# Nanobody swaps against a DDE transposase family protein

The target is a DDE transposase family protein from Cyanophyceae.

Target sequence: MSDQSAQNDIRDRGDRSVEQWFICKRDTGICEIIKADNKESIANSVETWGGFASQGEAIAKRIGLIRAGKCQPL

Starting nanobody, numbered sequentially along the chain: QVQLQESGGGLVQPGGSLRLSCAASGDTSRIFDVGWYRQAPGHQRELVAVKIKDYGAEYTESVKGRFTISRDNARKMVYLQMNSLKPEDTAVYYCNAGLPKDRAGPLGKYDYWGQGTQVTVSS

Computed backbone of the complex, before any changes:
Amino acid sequence: MSDQSAQNDIRDRGDRSVEQWFICKRDTGICEIIKADNKESIANSVETWGGFASQGEAIAKRIGLIRAGKCQPL
Amino acid sequence: QVQLQESGGGLVQPGGSLRLSCAASGDTSRIFDVGWYRQAPGHQRELVAVKIKDYGAEYTESVKGRFTISRDNARKMVYLQMNSLKPEDTAVYYCNAGLPKDRAGPLGKYDYWGQGTQVTVSS
């Protein structure tokens, strides 16, 4: 069992502005990796994980969610 | 049980290429996803590439366009073709394979890792 997504200290400061990726679960069960600036897509999700500083971190987390049965594969 | 064994690492000049191989053995028919991760000294292990069965591959941004993951189910092999290598790609590279949770073994056995292969990019 590898890493889990960090529950990091989250502040609305410029030095934390690199959290740009979220995982958004659709009502079909498919989880999409969405940039933070796509606020409509994020708001319309059934469930959300993130933010992640990089797309790679989001991809790795999404794999874990699929393995755990929380997301359907695409 | 699945066992993974990496090979193909080595020393290469910047701009060069390497192909990493990962041989899978054991009960490989249930492998759902395969991937490559890397860890440089002083850094956390990071995703490089992943391929979920029946779907496309995904890559961390720093390797996109340079690295290609592929899977040969008949030979039970996973590959990582690494082109245009940079010193920043220097790391131990690990092969990873996963099963869906409903088919995993005892607690914590949802994924399998190889022992790693060293890639060094230096002039």
């Amino acid at each position: 069992m590898s890493d889990q997504s960090a529950q990091n200290d989250i502040r609305d400061r410029g030095d934390r502005s690199v959290e740009q990726w979220f995982i958004c679960k659709r009502d079909t069960g498919i989880c999409e990796i969405i940039k933070a600036d796509n606020k409509e897509s994020i708001a319309n999700s059934v469930e959300t994980w993130g933010g992640f500083a990089s797309q790679g971190e989001a991809i790795a987390k999404r794999i874990g969610l699929i393995r755990a049965g929380k997301c359907q594969p695409l | 049980q699945v066992q993974l064994q990496e090979s193909g690492g080595g020393l290469v000049q910047p701009g060069g290429s390497l192909r990493l191989s990962c041989a899978a053995s054991g009960d490989t028919s249930r492998i759902f996803d395969v991937g490559w991760y890397r860890q440089a000294p002083g850094h956390q292990r990071e995703l490089v590439a992943v391929k979920i069965k029946d779907y496309g591959a995904e890559y961390t941004e720093s390797v996109k366009g340079r690295f290609t993951i592929s899977r040969d189910n008949a030979r039970k092999m996973v590959y990582l073709q690494m082109n245009s290598l940079k010193p920043e790609d220097t790391a131990v590279y690990y092969c990873n394979a996963g099963l869906p949770k409903d088919r995993a073994g005892p607690l914590g056995k949802y994924d399998y890792w190889g022992q790693g292969t060293q890639v060094t990019v230096s002039s």

All structures and outcomes here come from computation, not from experiment.

## CDR1 and CDR2 at the target surface

Does the nanobody swap E58W tend to improve or spoil binding?

Prediction: It tends to spoil it. In CDR2, E58 lies against target I59 and forms a salt bridge with target R62. The candidate cannot be placed reliably, but tryptophan's bulk and lack of charge are plausible causes.

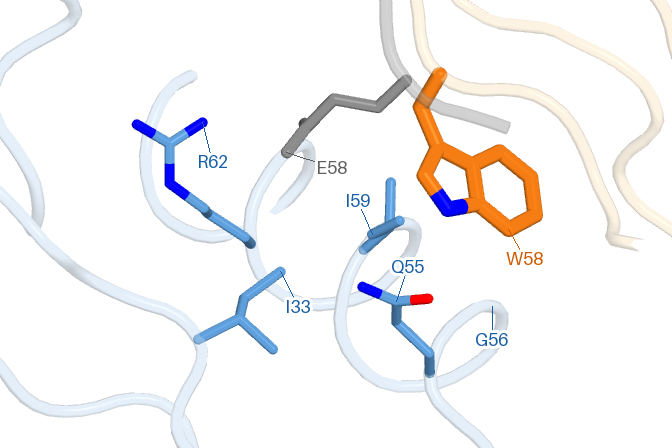
E58W near target I59 and R62, with the old side chain gray, the new one orange and target residues blue. Only one of the repeated predictions is pictured each time, with dashes for its possible hydrogen bonds; only those that persist from model to model count as bonds in the text.

Does D33Q/Y55F outperform the incumbent, still the starting design?

Prediction: No, it underperforms. CDR1's D33 forms a salt bridge with target R67, while CDR2's Y55 rests on target P73 and L74. The swaps remove a charge and a hydroxyl; the new contacts are uncertain, and either loss could matter.

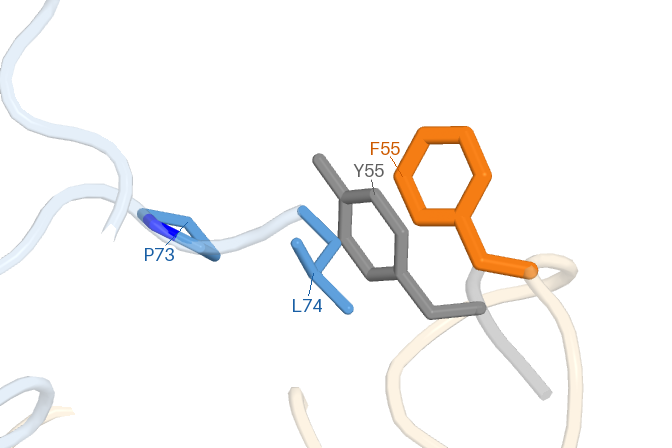
Y55F beside target P73 and L74.

## CDR3 beside the target helix

Will the target be bound less tightly after L99I/P100Y?

Prediction: No, more tightly, and this candidate becomes the incumbent. Binder residue 99 only grazes target R67, before and after. Binder P100 also grazes that arginine, whereas Y100 settles against target I66. An aromatic ring covering this hydrophobic side chain may explain the gain, although neither swap is tested alone.

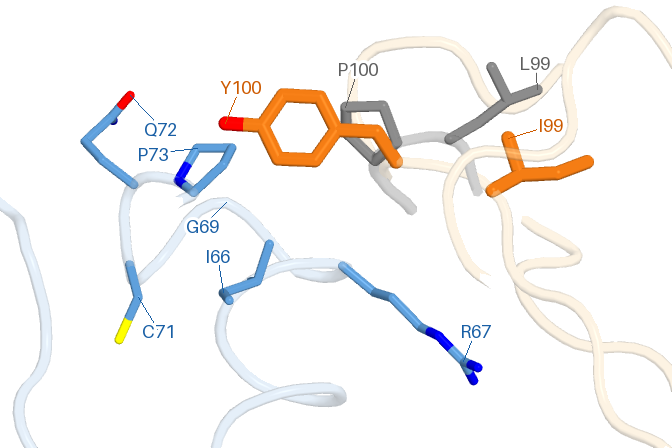
L99I/P100Y with target I66, R67 and P73.

## The salt bridges

Would ordering D33T give me a better binder than the incumbent?

Prediction: No, a worse one. Neutral threonine cannot reproduce the aspartate's salt bridge to target R67, which probably explains the decline, though the candidate's placement is uncertain.

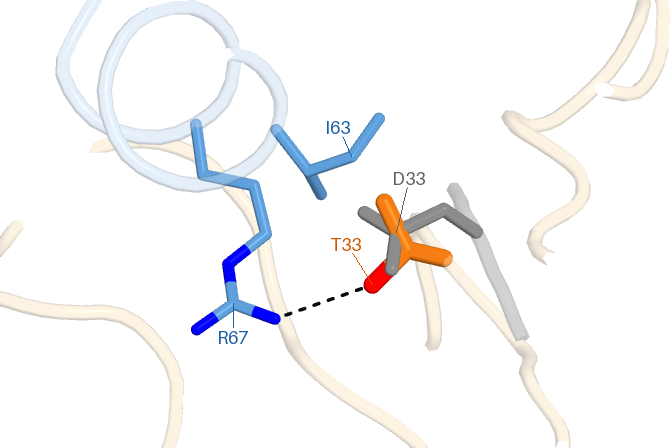
D33T near target I63 and R67.

Should I expect D33E to boost binding?

Prediction: No, expect a steep decline. Glutamate keeps the charge that pairs with target R67, yet no dependable complex emerges. Its extra methylene may put the carboxylate in the wrong place, suggesting that length matters too.

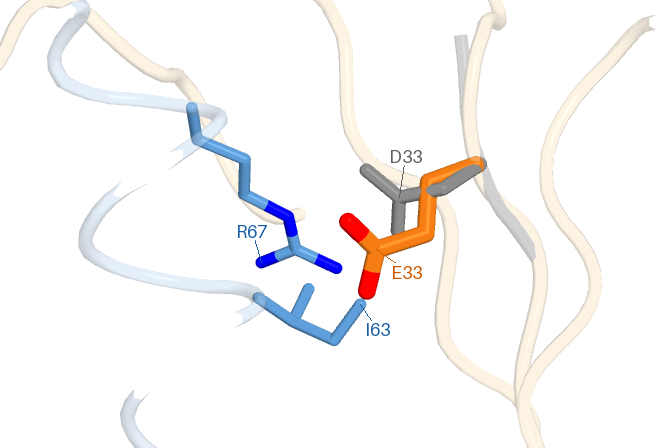
D33E laid onto the earlier pose, with target I63 and R67.

After E58W, does the incumbent carrying L99I/P100Y bind more or less avidly?

Prediction: Far less avidly, it seems. The tryptophan's contacts are again unresolved. A decline in both backgrounds suggests that glutamate's pairing with target R62 and fit against target I59 are worth keeping.

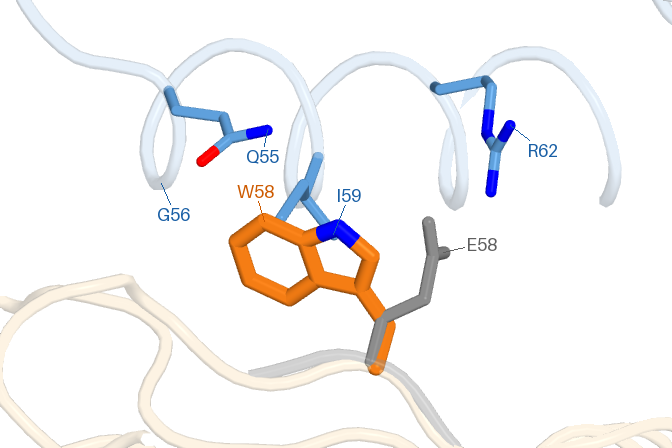
E58W laid onto the earlier pose, with target I59 and R62.

## Around target R67

Does I99K tend to improve or spoil binding?

Prediction: It seems to do neither, so the incumbent stays. Lysine, like isoleucine, only brushes target R67, perhaps too lightly for the added charge to matter.

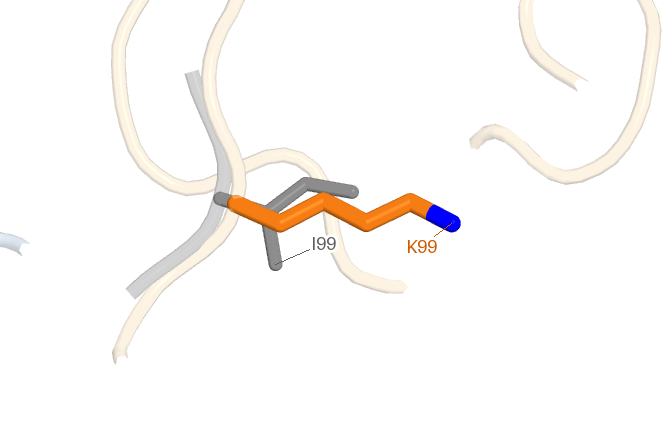
I99K, with no target residue close enough to draw.

Is it correct to say that I99Y outperforms the incumbent?

Prediction: No, performance is on par, and binder I99 stays. The larger tyrosine still only skims target R67, apparently finding no extra surface to cover.

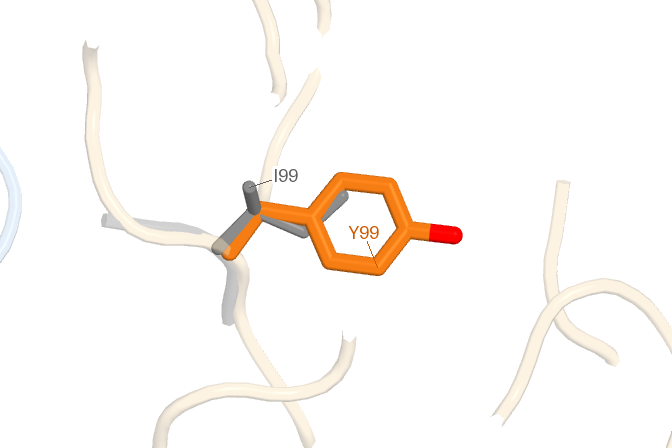
I99Y, with no target residue within drawing range.

Will the target be bound less tightly after D33L?

Prediction: Yes, far less tightly. Leucine roughly shares aspartate's branched shape but offers target R67 no charge. No reliable arrangement emerges, so shape alone appears insufficient.

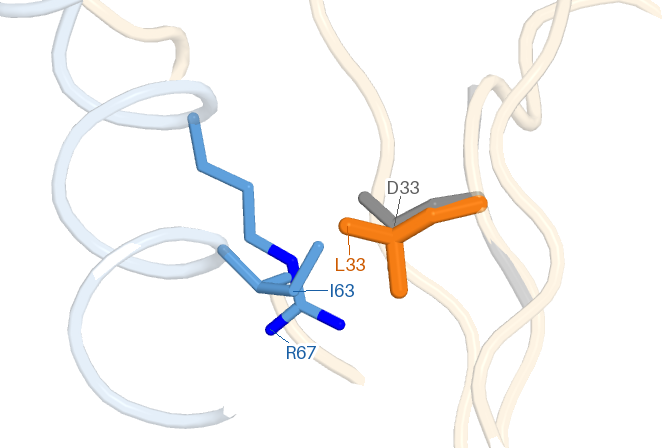
D33L laid onto the earlier pose, with target I63 and R67.

## The hydrophobic patch

Would ordering Y55M/Y100D give me a better binder?

Prediction: No, a worse one. In the incumbent, Y55 covers target P73 and L74, and Y100 covers target I66. The new contacts are uncertain. Aspartate seems a poor partner for isoleucine, but its effect cannot be separated from methionine's.

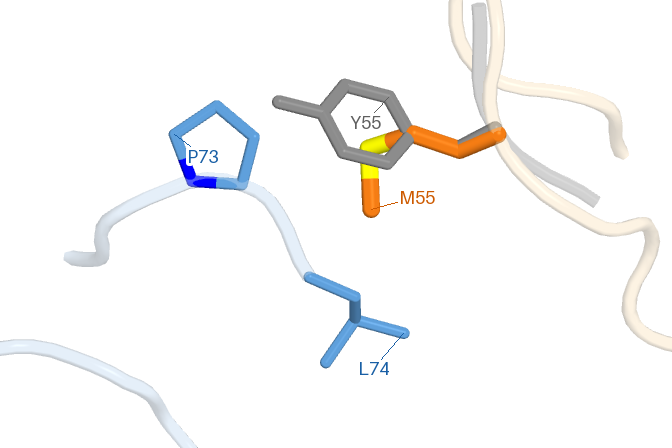
Y55M beside target P73 and L74.

Should I expect F32Q/I52L/Y100T to boost binding?

Prediction: No, expect a large decline. Before the swaps, binder F32 sits against target I66 and P73, binder I52 against target I63, and binder Y100 against target I66. The candidate has no trustworthy placement. Trading rings for smaller polar groups may uncover this patch, and leucine's different branching could contribute.

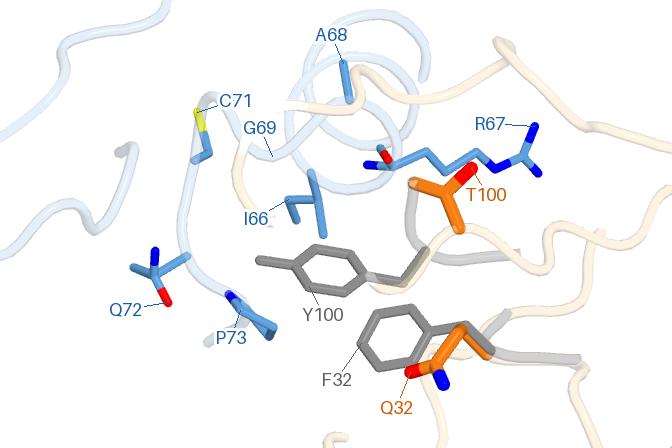
F32Q/Y100T laid onto the earlier pose, with target I66, R67 and P73.

## Along CDR3

After N96D/G98D, does the nanobody bind more or less avidly?

Prediction: Much less avidly, it seems. Binder N96 hydrogen-bonds to target R67, which binder G98 only brushes. Neither aspartate can be located confidently. With binder D33 and D111 already paired to that arginine, further acids may repel their neighbours; losing glycine could also strain the loop.

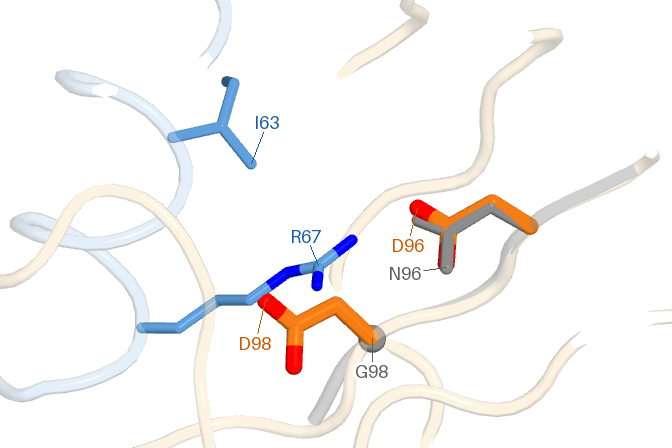
N96D/G98D laid onto the earlier pose, with target I63 and R67.

Does I99V tend to improve or spoil binding?

Prediction: It tends to spoil it. Isoleucine scarcely meets target R67, and the valine candidate's placement is uncertain. The contacts do not explain this result, especially as lysine and tyrosine are tolerated.

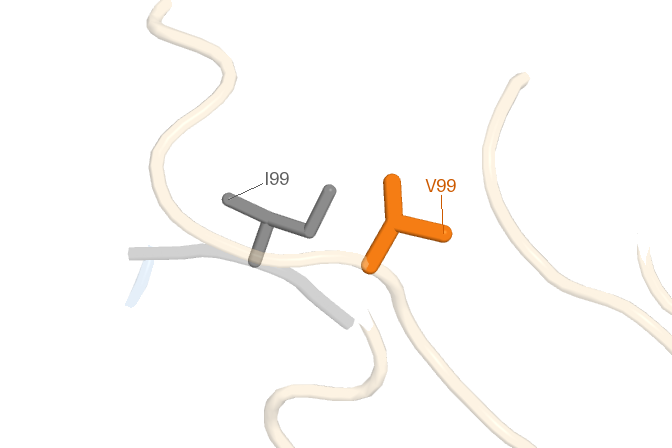
I99V, with no target residue near enough to show.

Does G98E/Y100R/K101Y outperform the incumbent?

Prediction: No, it underperforms badly. Binder G98 grazes target R67, and binder Y100 leans on target I66. Binder K101 lies against target A68 and makes a backbone-to-backbone hydrogen bond with target R67. The new contacts are unresolved. Tyrosine could keep a backbone bond in principle, but the combined changes in bulk and charge may reshape the loop.

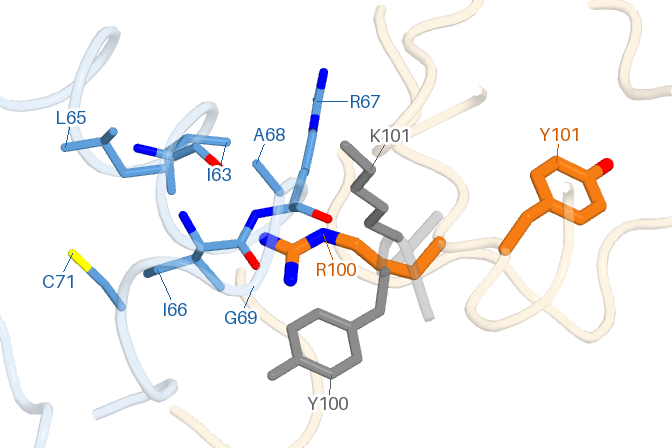
Y100R/K101Y laid onto the earlier pose, with target I66, R67 and A68.

## Across the target helix and loop

Will the target be bound less tightly after F32L/D54F/Y55M?

Prediction: No, far more tightly, and this candidate becomes the incumbent. In CDR1, L32 rests against target R67, whereas F32 meets target I66 and P73. In CDR2, D54 has no steady contact, but F54 lightly touches target P73 and L74, and M55 preserves tyrosine's packing there. Elsewhere, binder K64 gains a hydrogen bond to target Q55. A more hydrophobic CDR2 may suit these nonpolar loop residues, but no single swap can take the credit.

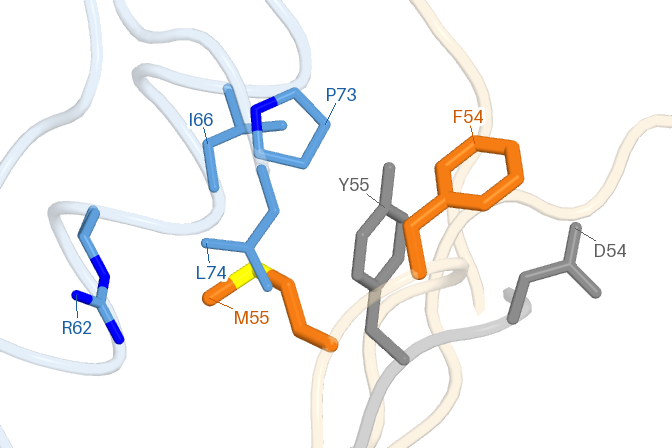
D54F/Y55M with target R62, I66, P73 and L74.

Would ordering D33S/G98T/Y100E give me a better binder than I have now?

Prediction: No, a much worse one. The incumbent's D33 pairs with target R67, its G98 grazes that arginine, and its Y100 now lies across target I66 and R67. The candidate cannot be positioned reliably. Losing the aspartate's charge, the glycine's flexibility or the tyrosine's ring could each contribute.

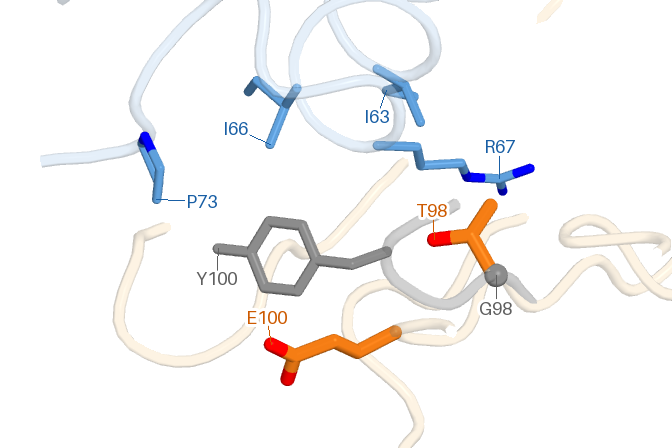
G98T/Y100E laid onto the earlier pose, with target I63, I66 and R67.

## Within CDR2 and CDR1

Should I expect A57P to boost binding?

Prediction: Yes, a boost is likely, and the swap joins the incumbent. Neither residue makes steady contact with the target, so contacts do not explain the gain. Proline restricts the backbone and might hold CDR2 in a useful shape.

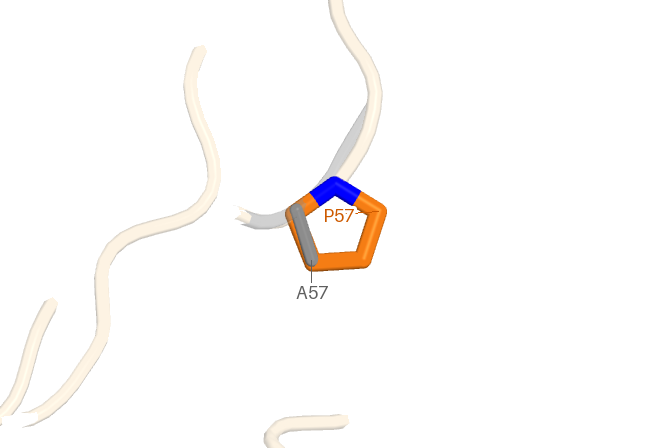
A57P, with no target residue close enough to draw.

After D33I, does the nanobody bind more or less avidly?

Prediction: Far less avidly, it seems. The new contacts are uncertain, but nonpolar isoleucine cannot replace the salt bridge to target R67. That pairing appears important even with the neighbouring swaps in place.

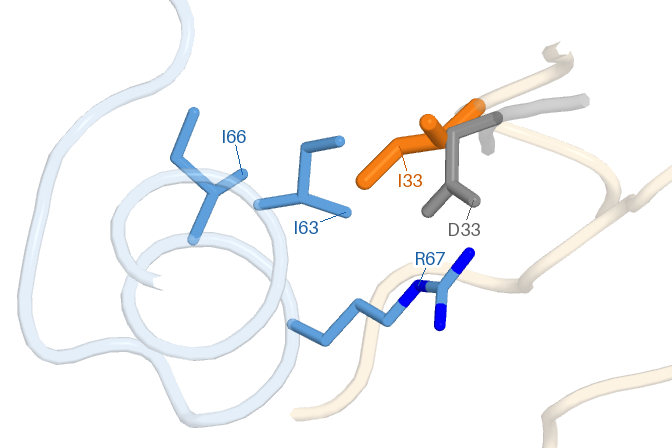
D33I near target I63, I66 and R67.

## The whole interface

The best design carries F32L/D54F/Y55M/A57P/L99I/P100Y and is predicted to bind far better than the starting nanobody.

Its sequence: QVQLQESGGGLVQPGGSLRLSCAASGDTSRILDVGWYRQAPGHQRELVAVKIKFMGPEYTESVKGRFTISRDNARKMVYLQMNSLKPEDTAVYYCNAGIYKDRAGPLGKYDYWGQGTQVTVSS

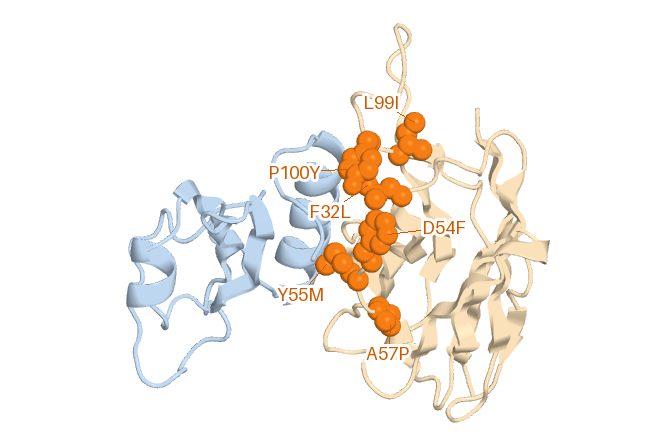
The final complex, with the target pale blue, the binder pale orange and side chains that differ from the start as orange spheres.

The predictions favor a binder organized around target R67, with salt bridges from binder D33 and D111, a hydrogen bond from binder N96 and a backbone hydrogen bond from binder K101. Binder position 33 appears to need both aspartate's charge and its short reach, while glutamate at binder position 58 suits target R62 and I59.

Around these polar contacts, the predictions favor hydrophobic cover: binder L47 on target I59, binder V50 on target I63, binder M55 on target P73 and L74, and binder L32 and aromatic Y100 along target R67, with the ring also covering target I66. F32L/D54F/Y55M and L99I/P100Y are supported as groups, whereas A57P helps as a single swap.

The predictions argue against replacing binder D33, putting tryptophan at binder position 58 or valine at 99, and combinations that add acids at 96 or 98 or remove the ring at 100.